Client: The target is a de novo design protein, a synthetic construct, and the binder is a minibinder of 76 residues.
Target sequence: TLQQDRSPDVINIHSLDEYHNIVSENILTVLWFWASDCGPCKEIEEPLKKMAEDFPNVVFAKVNAEENQKIVEKLNVKSLPTAIIAKGGKYLGHVVGADPDRLREKVQNIIANLEHHHHHH
Starting binder sequence: MIKIIFPEKNEKLEKFKKKLEKILKKLEKNPKDDDAYDELEEVFDEIHKEFPKYRIYGYLKVKGGSSIELRFYKKR

Computed backbone of the complex, before any changes:
């Protein structure tokens, strides 16, 4: 099922430099924070992967909070899992907790807002 | 339905538990209450100041009648 998608899956961010490179792009990005000992983080893995398939124009990236404390501190991530939504370095929203329906809704609303911002041209 | 689990018993944690319970009840009634989410995160900030080695893991699922659960862990 992934042959057409090749690698549209969730990107792993391993460093602050990778984080900066991804978030500086002018493309909508969802950064979700997780840890290996976080039970609720496991419940969002499949829904997140499906969202990456459903929103191919959105970059989905995951950040291991245990390995990337500098990113966690920079973005003031207070609990896990947390998803942060940004574009062009600008914060657009976030979702706290293992709540894939709320994340999908927020992403859809942000996309709709960006598409309707100015469509005269 | 609401579960808040701390790794230890402590008078300060009992005060935080009362604050969290009130906020989570708002979210249980209205899962889209953005002000309640802001309040929740403010309490997380207060907890991190008092207990900087705590991690907070959240099951904030209200769809389908699932329980709302916050678990706090103390890193070594």
């Amino acid at each position: 099922t992934l042959q057409q998608d090749r690698s549209p899956d969730v990107i792993n961010i391993h460093s602050l430099d990778e984080y900066h490179n991804i978030v500086s792009e002018n493309i909508l990005t969802v950064l979700w924070f997780w840890a290996s000992d976080c039970g609720p983080c496991k419940e969002i893995e499949e829904p997140l992967k499906k969202m990456a398939e459903d929103f191919p124009n959105v970059v989905f990236a995951k950040v291991n909070a245990e390995e990337n404390q500098k990113i966690v501190e920079k973005l003031n991530v207070k609990s896990l899992p947390t998803a942060i939504i940004a574009k062009g370095g600008k914060y657009l929203g976030h979702v706290v907790g293992a709540d894939p329906d709320r994340l999908r809704e927020k992403v859809q609303n942000i996309i709709a807002n960006l598409e309707h911002h100015h469509h005269h041209h | 339905m609401i579960k808040i689990i701390f790794p230890e018993k402590n008078e300060k944690l009992e005060k935080f538990k009362k604050k969290l319970e009130k906020i989570l009840k708002k979210l249980e009634k209205n899962p889209k209450d953005d002000d309640a989410y802001d309040e929740l995160e403010e309490v997380f900030d207060e907890i991190h100041k008092e207990f900087p080695k705590y991690r907070i893991y959240g099951y904030l699922k209200v769809k389908g009648g699932s329980s709302i659960e916050l678990r706090f862990y103390k890193k070594r």
The structures and the binding outcomes we discuss are all computed; none of them is an experimental finding. The first candidate carries p.Glu41Asp, in the binder's helix 2. Does this edit weaken binding?

Consultant: Yes, it is predicted to weaken it, so the starting design remains the parent sequence. In the parent sequence, Glu41 forms a salt bridge with the target's Lys78, hydrogen-bonds to its His94, and packs against His94 and Val96. Asp41 keeps only packing against Lys78, and the binder's Tyr59 also loses its packing on the target's Glu43. Asp has the same charge on a shorter side chain, so the likely problem is reach. As the only edit here, it accounts for the change.

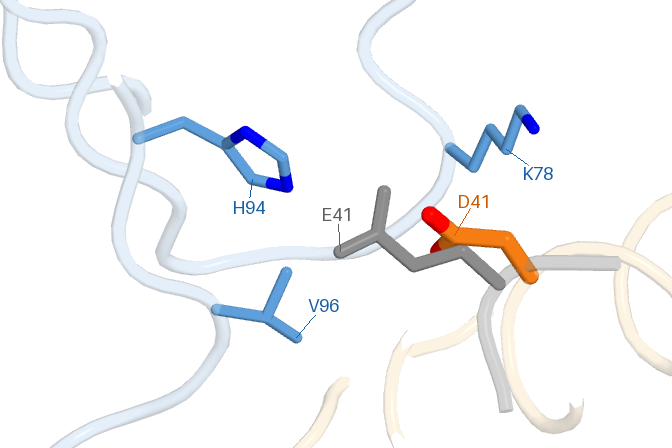
Close-up of p.Glu41Asp, with the old side chain in gray, the new one in orange and the target's Lys78, His94 and Val96 in blue. The close-ups each come from a single predicted structure, whose polar contacts are dashed; the text goes by what most predictions agree on, which may be fewer bonds.

Client: The next candidate pairs p.Asp34Trp, in helix 2, with p.Ile56Tyr, in strand 2. Will these edits let the binder engage the target more strongly?

Consultant: No, far less strongly, by prediction, and the parent sequence is unchanged. Asp34 forms a salt bridge with the target's Arg102. Ile56 packs against the target's Ser79 and pairs backbone to backbone with Leu80. With both edits in place, the model gives no reliable placement, so the new contacts can't be read. Trp has no charge to offer Arg102, which may be part of the cost, but nothing here separates the two edits.

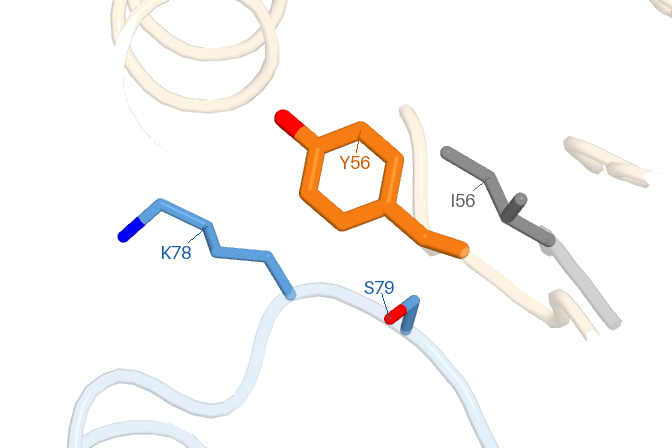
Close-up of p.Ile56Tyr, shown with the target's Lys78 and Ser79.

Client: Now p.Lys32Asp, in a loop of the binder, together with p.His48Phe, in helix 2. Does this pair improve binding to the target?

Consultant: No, the prediction is that it makes binding worse, and the parent sequence stands. Lys32 forms a salt bridge with the target's Glu105. The side chain of His48 hydrogen-bonds to the backbone of the target's Lys78 and also packs on that residue. The modelled complex is too uncertain to show what replaces these contacts. One plausible reason is that Asp32 brings a negative charge towards Glu105, which is also negative. The share due to Phe48 is unknown.

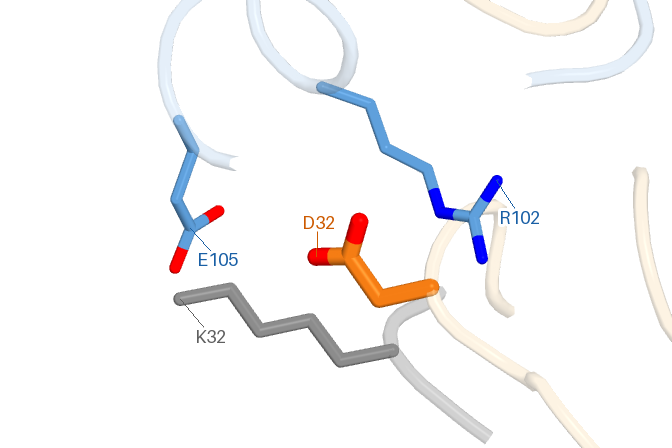
Close-up of p.Lys32Asp, shown with the target's Arg102 and Glu105.

Client: The following candidate has p.Asp34Tyr in helix 2 and p.Lys61Asn in strand 2. Do they undermine what the parent sequence already does well against the target?

Consultant: Yes, they are predicted to undermine it, and the parent sequence carries on as before. Asp34 supplies the salt bridge to the target's Arg102, while Lys61 makes only slight contact with the target's Ala98 at this stage. Again, the model doesn't settle on a dependable arrangement. Tyr, being uncharged, can't replace the salt bridge, so that loss is a reasonable suspect. Still, the edits were made together, and neither can be blamed alone.

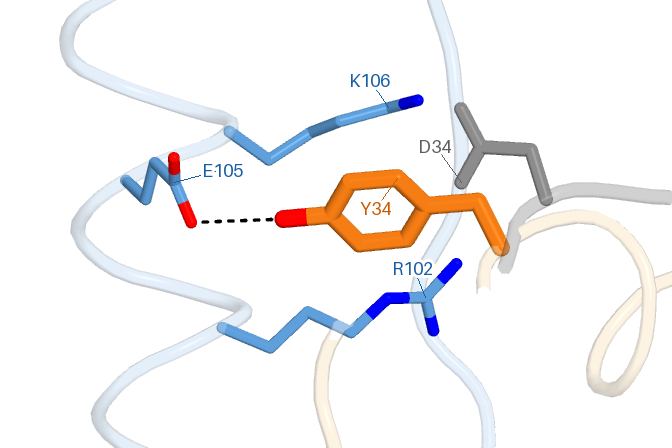
Close-up of p.Asp34Tyr, shown with the target's Arg102, Glu105 and Lys106.

Client: Next is a single edit in strand 2, p.Leu60Gln. Is it expected to be affinity-enhancing or affinity-reducing?

Consultant: It is expected to be reducing, and the parent sequence is kept. Leu60 packs against the target's Val96 and Gly97. Gln is similar in length but polar, so it probably suits the greasy surface of Val96 less well. The predicted pose is too unsure to show where Gln60 goes. The drop itself belongs to this edit, since nothing else was altered.

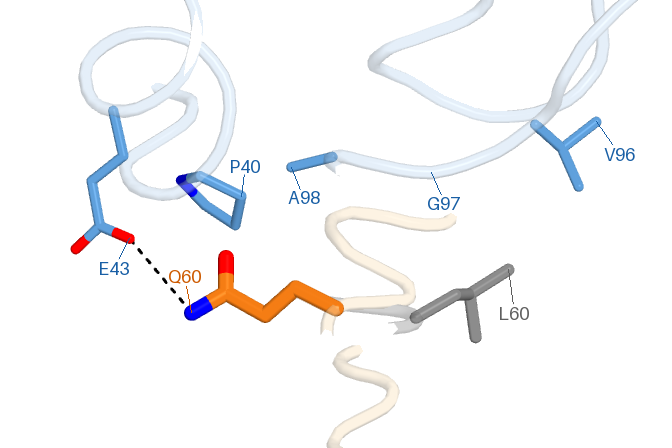
Close-up of p.Leu60Gln, shown with the target's Pro40, Glu43, Val96, Gly97 and Ala98.

Client: This candidate combines p.Gly58Pro, in strand 2, with p.Ser66Arg, in a loop. Does the pair weaken binding?

Consultant: No, it is predicted to strengthen it, and this candidate becomes the new parent sequence. Gly58 pairs through its backbone with the target's Leu80 and Ala98. Pro58 keeps the Leu80 pairing and adds packing against Lys78 and Ser79, presumably because it has a side chain where Gly has none.

The binder also shifts on the target. Its Tyr59 gains a hydrogen bond to Asp37 and packs on Asp37 and Cys38. In exchange, Ile56 loses its contacts with Ser79 and Leu80, and Tyr57 loses its hydrogen bond to Asp37. Residue 66 has no steady target contact before or after, but the edits weren't tested apart.

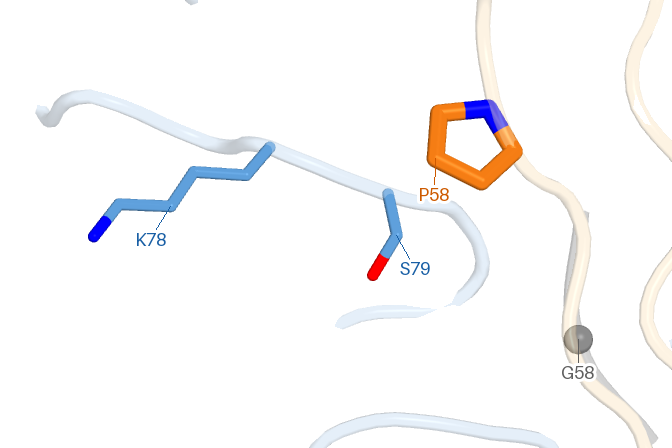
Close-up of p.Gly58Pro, with the old binder laid onto the new pose and the target's Lys78 and Ser79 shown.

Client: On that parent sequence, take p.Glu41Tyr in helix 2 with p.Tyr57Arg in strand 2. Will they let the binder engage the target more strongly?

Consultant: No, far less strongly, according to the model, so the parent sequence holds. Glu41 now hydrogen-bonds to the target's His94 and packs on Lys78, His94 and Val96. Tyr57 packs on Lys78, Ser79 and Leu80, and its side chain hydrogen-bonds to the backbone of Val77. No trustworthy pose emerges for the edited binder. Arg57 would put a positive charge near Lys78, which is positive too, and that may contribute. The effects of the two edits can't be divided.

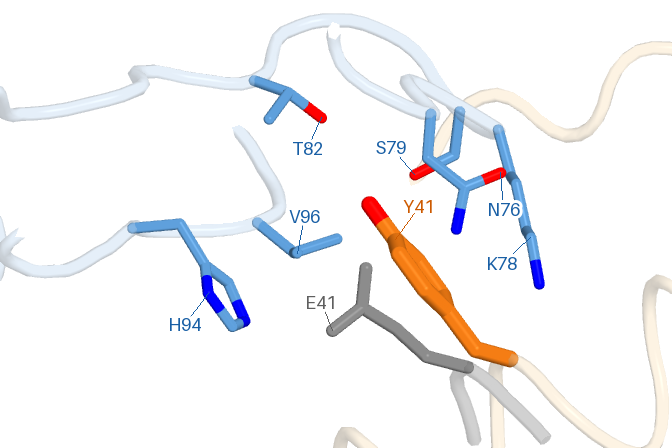
Close-up of p.Glu41Tyr, shown with the target's Asn76, Lys78, Ser79, Thr82, His94 and Val96.

Client: What about p.Asp34Gly in helix 2 alongside p.Pro58Leu in strand 2? Does this improve binding to the target?

Consultant: No, it is predicted to make binding worse, and the parent sequence is retained. Gly34 has no side chain to keep the salt bridge with the target's Arg102. Leu58 pairs through its backbone with the target's Leu80 and Ala98 and packs on Val96 and Gly97, but gives up Pro58's packing on Lys78 and Ser79. As the pose shifts, the binder's Glu41 loses packing on Lys78 and Val96, and Tyr59 loses its hydrogen bond to Asp37. The lost charge at 34 is a likely factor, though not an isolated one.

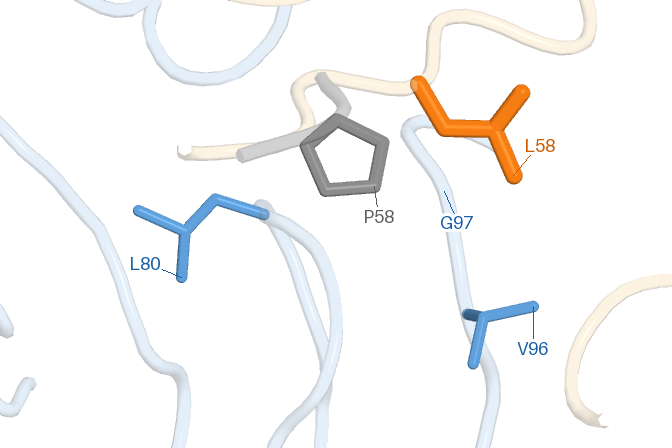
Close-up of p.Pro58Leu, with the old binder laid onto the new pose and the target's Leu80, Val96 and Gly97 shown.

Client: Two helix 2 edits come next, p.Glu41Leu and p.Asp45Tyr. Do they undermine what the parent sequence already does well?

Consultant: Yes, badly, by prediction, and the parent sequence remains in place. Glu41 hydrogen-bonds to the target's His94 and packs on Lys78, His94 and Val96. Asp45 packs on Lys78 and forms a salt bridge with it. The new side chains can't be placed with confidence. Both edits remove a negative charge from the area around the positive Lys78, which probably hurts, but how much each one costs is unclear.

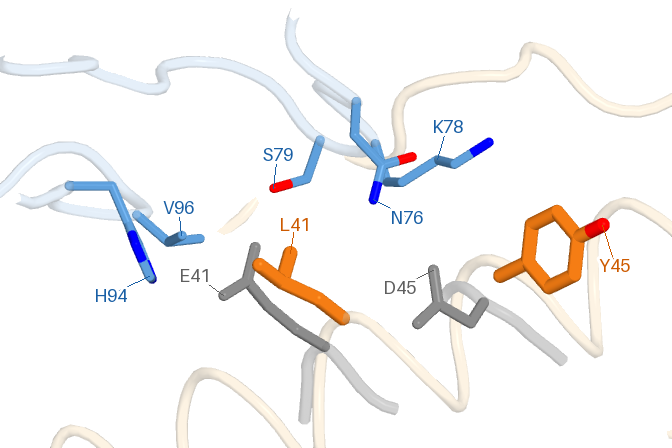
Close-up of p.Glu41Leu and p.Asp45Tyr, shown with the target's Asn76, Lys78, Ser79, His94 and Val96.

Client: Then p.Lys32His, in the loop, with p.Tyr59Phe, in strand 2. Are these expected to be affinity-enhancing or affinity-reducing?

Consultant: They are expected to be neither, and the parent sequence is not replaced. His32 only grazes the target's Glu105, so the salt bridge from Lys32 is gone. Phe59 lacks the hydroxyl of Tyr and loses the hydrogen bond to Asp37, yet still packs on Asp37, Cys38 and Leu80, and now on Pro40.

Elsewhere, the binder's Tyr54 gains packing on Val72 and Tyr73 on Asp37. Pro58 loses its packing on Lys78, and Lys75 loses salt bridges with Asp37 and Glu66. The gains and losses may roughly cancel.

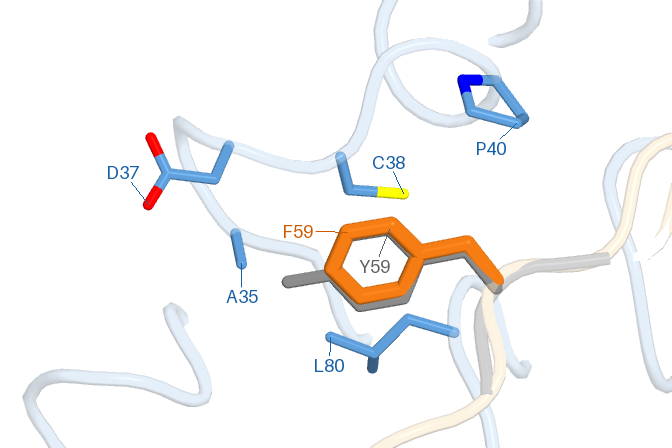
Close-up of p.Tyr59Phe, shown with the target's Ala35, Asp37, Cys38, Pro40 and Leu80.

Client: Position 59 again, this time alone: p.Tyr59Thr. Does the edit weaken binding?

Consultant: No, predicted binding looks about the same, and the parent sequence stays. Thr59 is much smaller and makes only marginal contact with the target's Pro40, losing Tyr59's hydrogen bond to Asp37 and its packing on Asp37, Cys38 and Leu80. The binder shifts, however. Ile56 again packs on Ser79 and pairs with the backbone of Leu80, and Tyr57 hydrogen-bonds to Asp37. Pro58 loses its contacts with Lys78 and Leu80, and Leu60 its backbone pairing with Leu80. The neighbors' new contacts probably offset the loss of the ring.

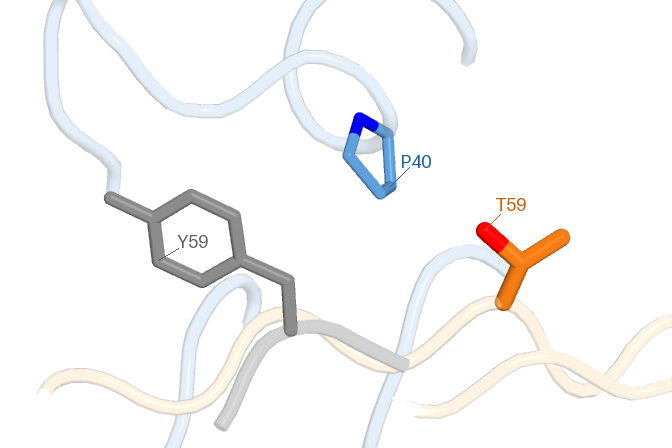
Close-up of p.Tyr59Thr, with the old binder laid onto the new pose and the target's Pro40 shown.

Client: The pair p.Lys32Asp and p.His48Phe returns, now on the current parent sequence. Will it let the binder engage the target more strongly here?

Consultant: No, less strongly, as modelled, and the parent sequence is kept. This time the contacts are readable. Asp32 swaps the salt bridge with the target's Glu105 for one with Arg102. Phe48 hardly meets Lys78, and its side chain can't form the hydrogen bond that His48 makes to that residue's backbone. The binder's Lys75 also loses salt bridges with Asp37 and Glu66. The new salt bridge evidently doesn't make up for the rest, but the contacts don't say which loss matters most.

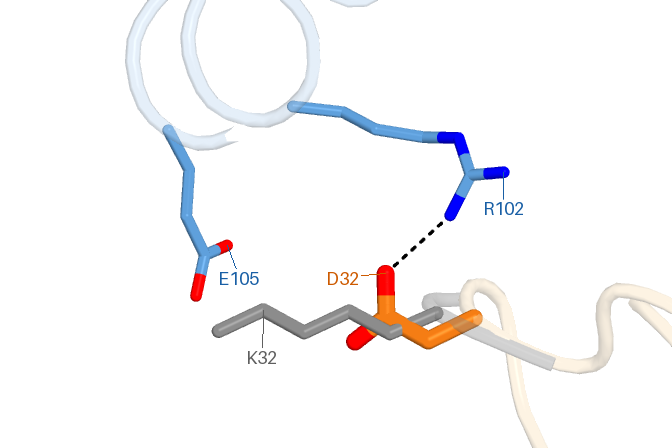
Close-up of p.Lys32Asp on the later parent sequence, shown with the target's Arg102 and Glu105.

Client: A single edit in strand 2 follows, p.Lys61Arg. Does it improve binding to the target?

Consultant: Yes, by prediction, and it gives a new parent sequence. Since the earlier shift in pose, Lys61 has packed on the target's Pro40 and Glu43 and formed a salt bridge with Glu43. Arg61 does exactly the same. The listed contacts therefore don't explain the gain. It does belong to this edit, and it fits a positive side chain being welcome beside Glu43.

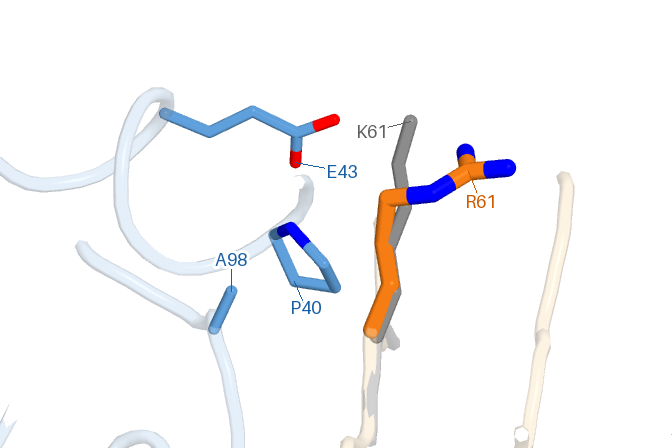
Close-up of p.Lys61Arg, shown with the target's Pro40, Glu43 and Ala98.

Client: Next, p.Phe44Met in helix 2 and p.Tyr73Ser in strand 3. Do they undermine what the parent sequence does well?

Consultant: Yes, they are predicted to do so heavily, and the parent sequence stands. Phe44 packs on the target's Lys78 and Ser79, whereas Met44 keeps only Ser79. Tyr73 lies at the edge of contact with Asp37, and Ser73 has no steady contact.

Around them, His48 loses its hydrogen bond to the backbone of Lys78, Tyr57 loses the one to the backbone of Val77, and Pro58 loses packing on Lys78. A new salt bridge from the binder's Arg76 to Glu66 doesn't compensate. Losing the flat aromatic ring at 44 is a plausible cause, though the edits came together.

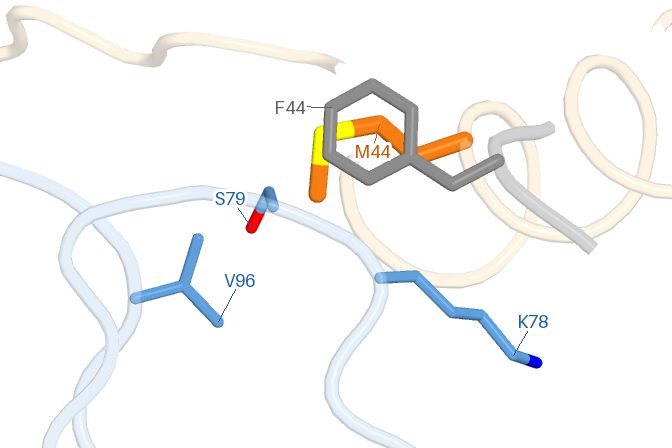
Close-up of p.Phe44Met, shown with the target's Lys78, Ser79 and Val96.

Client: How about p.Arg61His in strand 2 with p.Lys75Arg in strand 3? Are they expected to be affinity-enhancing or affinity-reducing?

Consultant: They are expected to be reducing, and the parent sequence is unchanged. His61 hydrogen-bonds to the target's Glu43 and to the backbone of Ala98, and packs on Ala98, but the salt bridge with Glu43 is gone. Arg75 pairs with Glu66 instead of Asp37.

The pose shifts as well. Ile56 regains Ser79 and Leu80, and Tyr57 regains its hydrogen bond to Asp37, while Tyr37 loses Val96 and Tyr57 loses Val77 and Lys78. His is usually less positively charged than Arg, which may weaken the hold on Glu43. The two edits remain entangled.

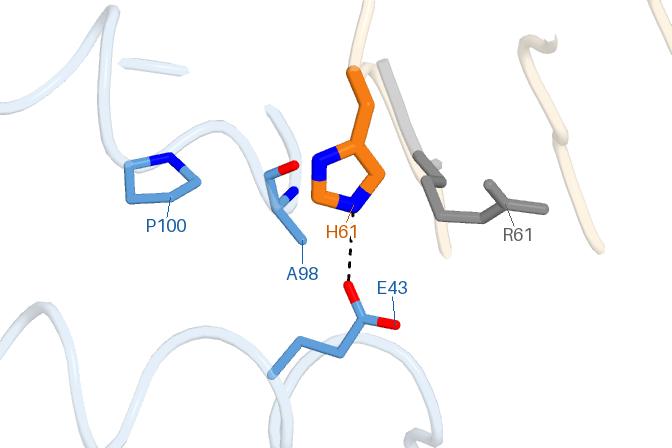
Close-up of p.Arg61His, with the old binder laid onto the new pose and the target's Glu43, Ala98 and Pro100 shown.

Client: Then p.Asp45Asn in helix 2 with p.Arg61Leu in strand 2. Does this pair weaken binding?

Consultant: Yes, it is predicted to, and the parent sequence stays. Asn45 still packs on the target's Lys78 but loses the salt bridge. Leu61 still packs on Pro40 and Glu43 but likewise loses its salt bridge with Glu43. Packing survives at both positions while charge pairing disappears, so the missing charges are the likely reason. Which one counts for more is not resolved.

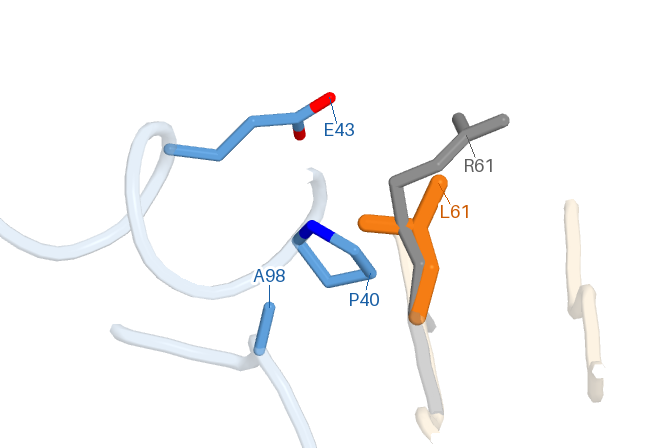
Close-up of p.Arg61Leu, shown with the target's Pro40, Glu43 and Ala98.

Client: Now two loop edits, p.Lys32Asn and p.Lys63Ala. Will they let the binder engage the target more strongly?

Consultant: Yes, more strongly, by prediction, and this candidate becomes the parent sequence. Asn32 touches the target's Arg102 and Glu105 only lightly, giving up the salt bridge with Glu105. Lys63 hardly meets Glu43, whereas Ala63 pairs through its backbone with Ala98. His48 loses both its hydrogen bond and its packing at Lys78. The contacts don't clearly account for the improvement, and the edits can't be credited separately.

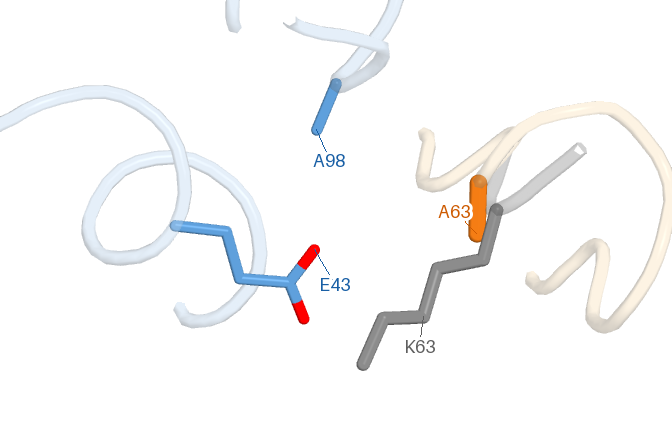
Close-up of p.Lys63Ala, shown with the target's Glu43 and Ala98.

Client: Which sequence is the overall best, and what does it carry?

Consultant: It is the last candidate, with p.Lys32Asn, p.Gly58Pro, p.Lys61Arg, p.Lys63Ala and p.Ser66Arg. It is predicted to bind far better than the starting design.
Final binder sequence: MIKIIFPEKNEKLEKFKKKLEKILKKLEKNPNDDDAYDELEEVFDEIHKEFPKYRIYPYLRVAGGRSIELRFYKKR

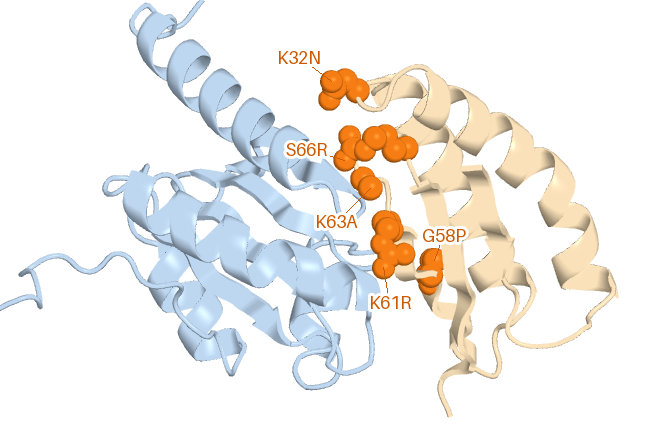
The whole final complex, with the target in pale blue, the binder in pale orange and the side chains that differ from the start as orange spheres.

Client: So what does this target want from a binder?

Consultant: The predictions favor a helix 2 that brings negative charge to the target's positive residues. Asp34 faces Arg102, and Asp45 faces Lys78. Every replacement at these two positions went with weaker predicted binding, though always alongside another edit. Glu41 meets Lys78, His94 and Val96, and there even the shorter Asp costs binding on its own. Phe44 adds an aromatic surface over Lys78 and Ser79; Met did badly there, but only in a pair.

In strand 2, position 60 calls for a greasy side chain against Val96 and Gly97, since Gln alone is worse. Position 61 favors a positive one beside Glu43, with Arg ahead of Lys. Pro58 belongs to an improved pair and packs on Lys78 and Ser79. Tyr59 looks replaceable: Thr alone is neutral, and so is Phe in a pair. Backbone pairing with Leu80 and Ala98 runs along this edge and into the loop after it.

Position 32 doesn't need its salt bridge, as Asn sits in the best design, but Asp there fared worse both times, always with Phe48. The main things to avoid are uncharged residues at 34 and 45, a shortened or uncharged 41, and a polar residue at 60.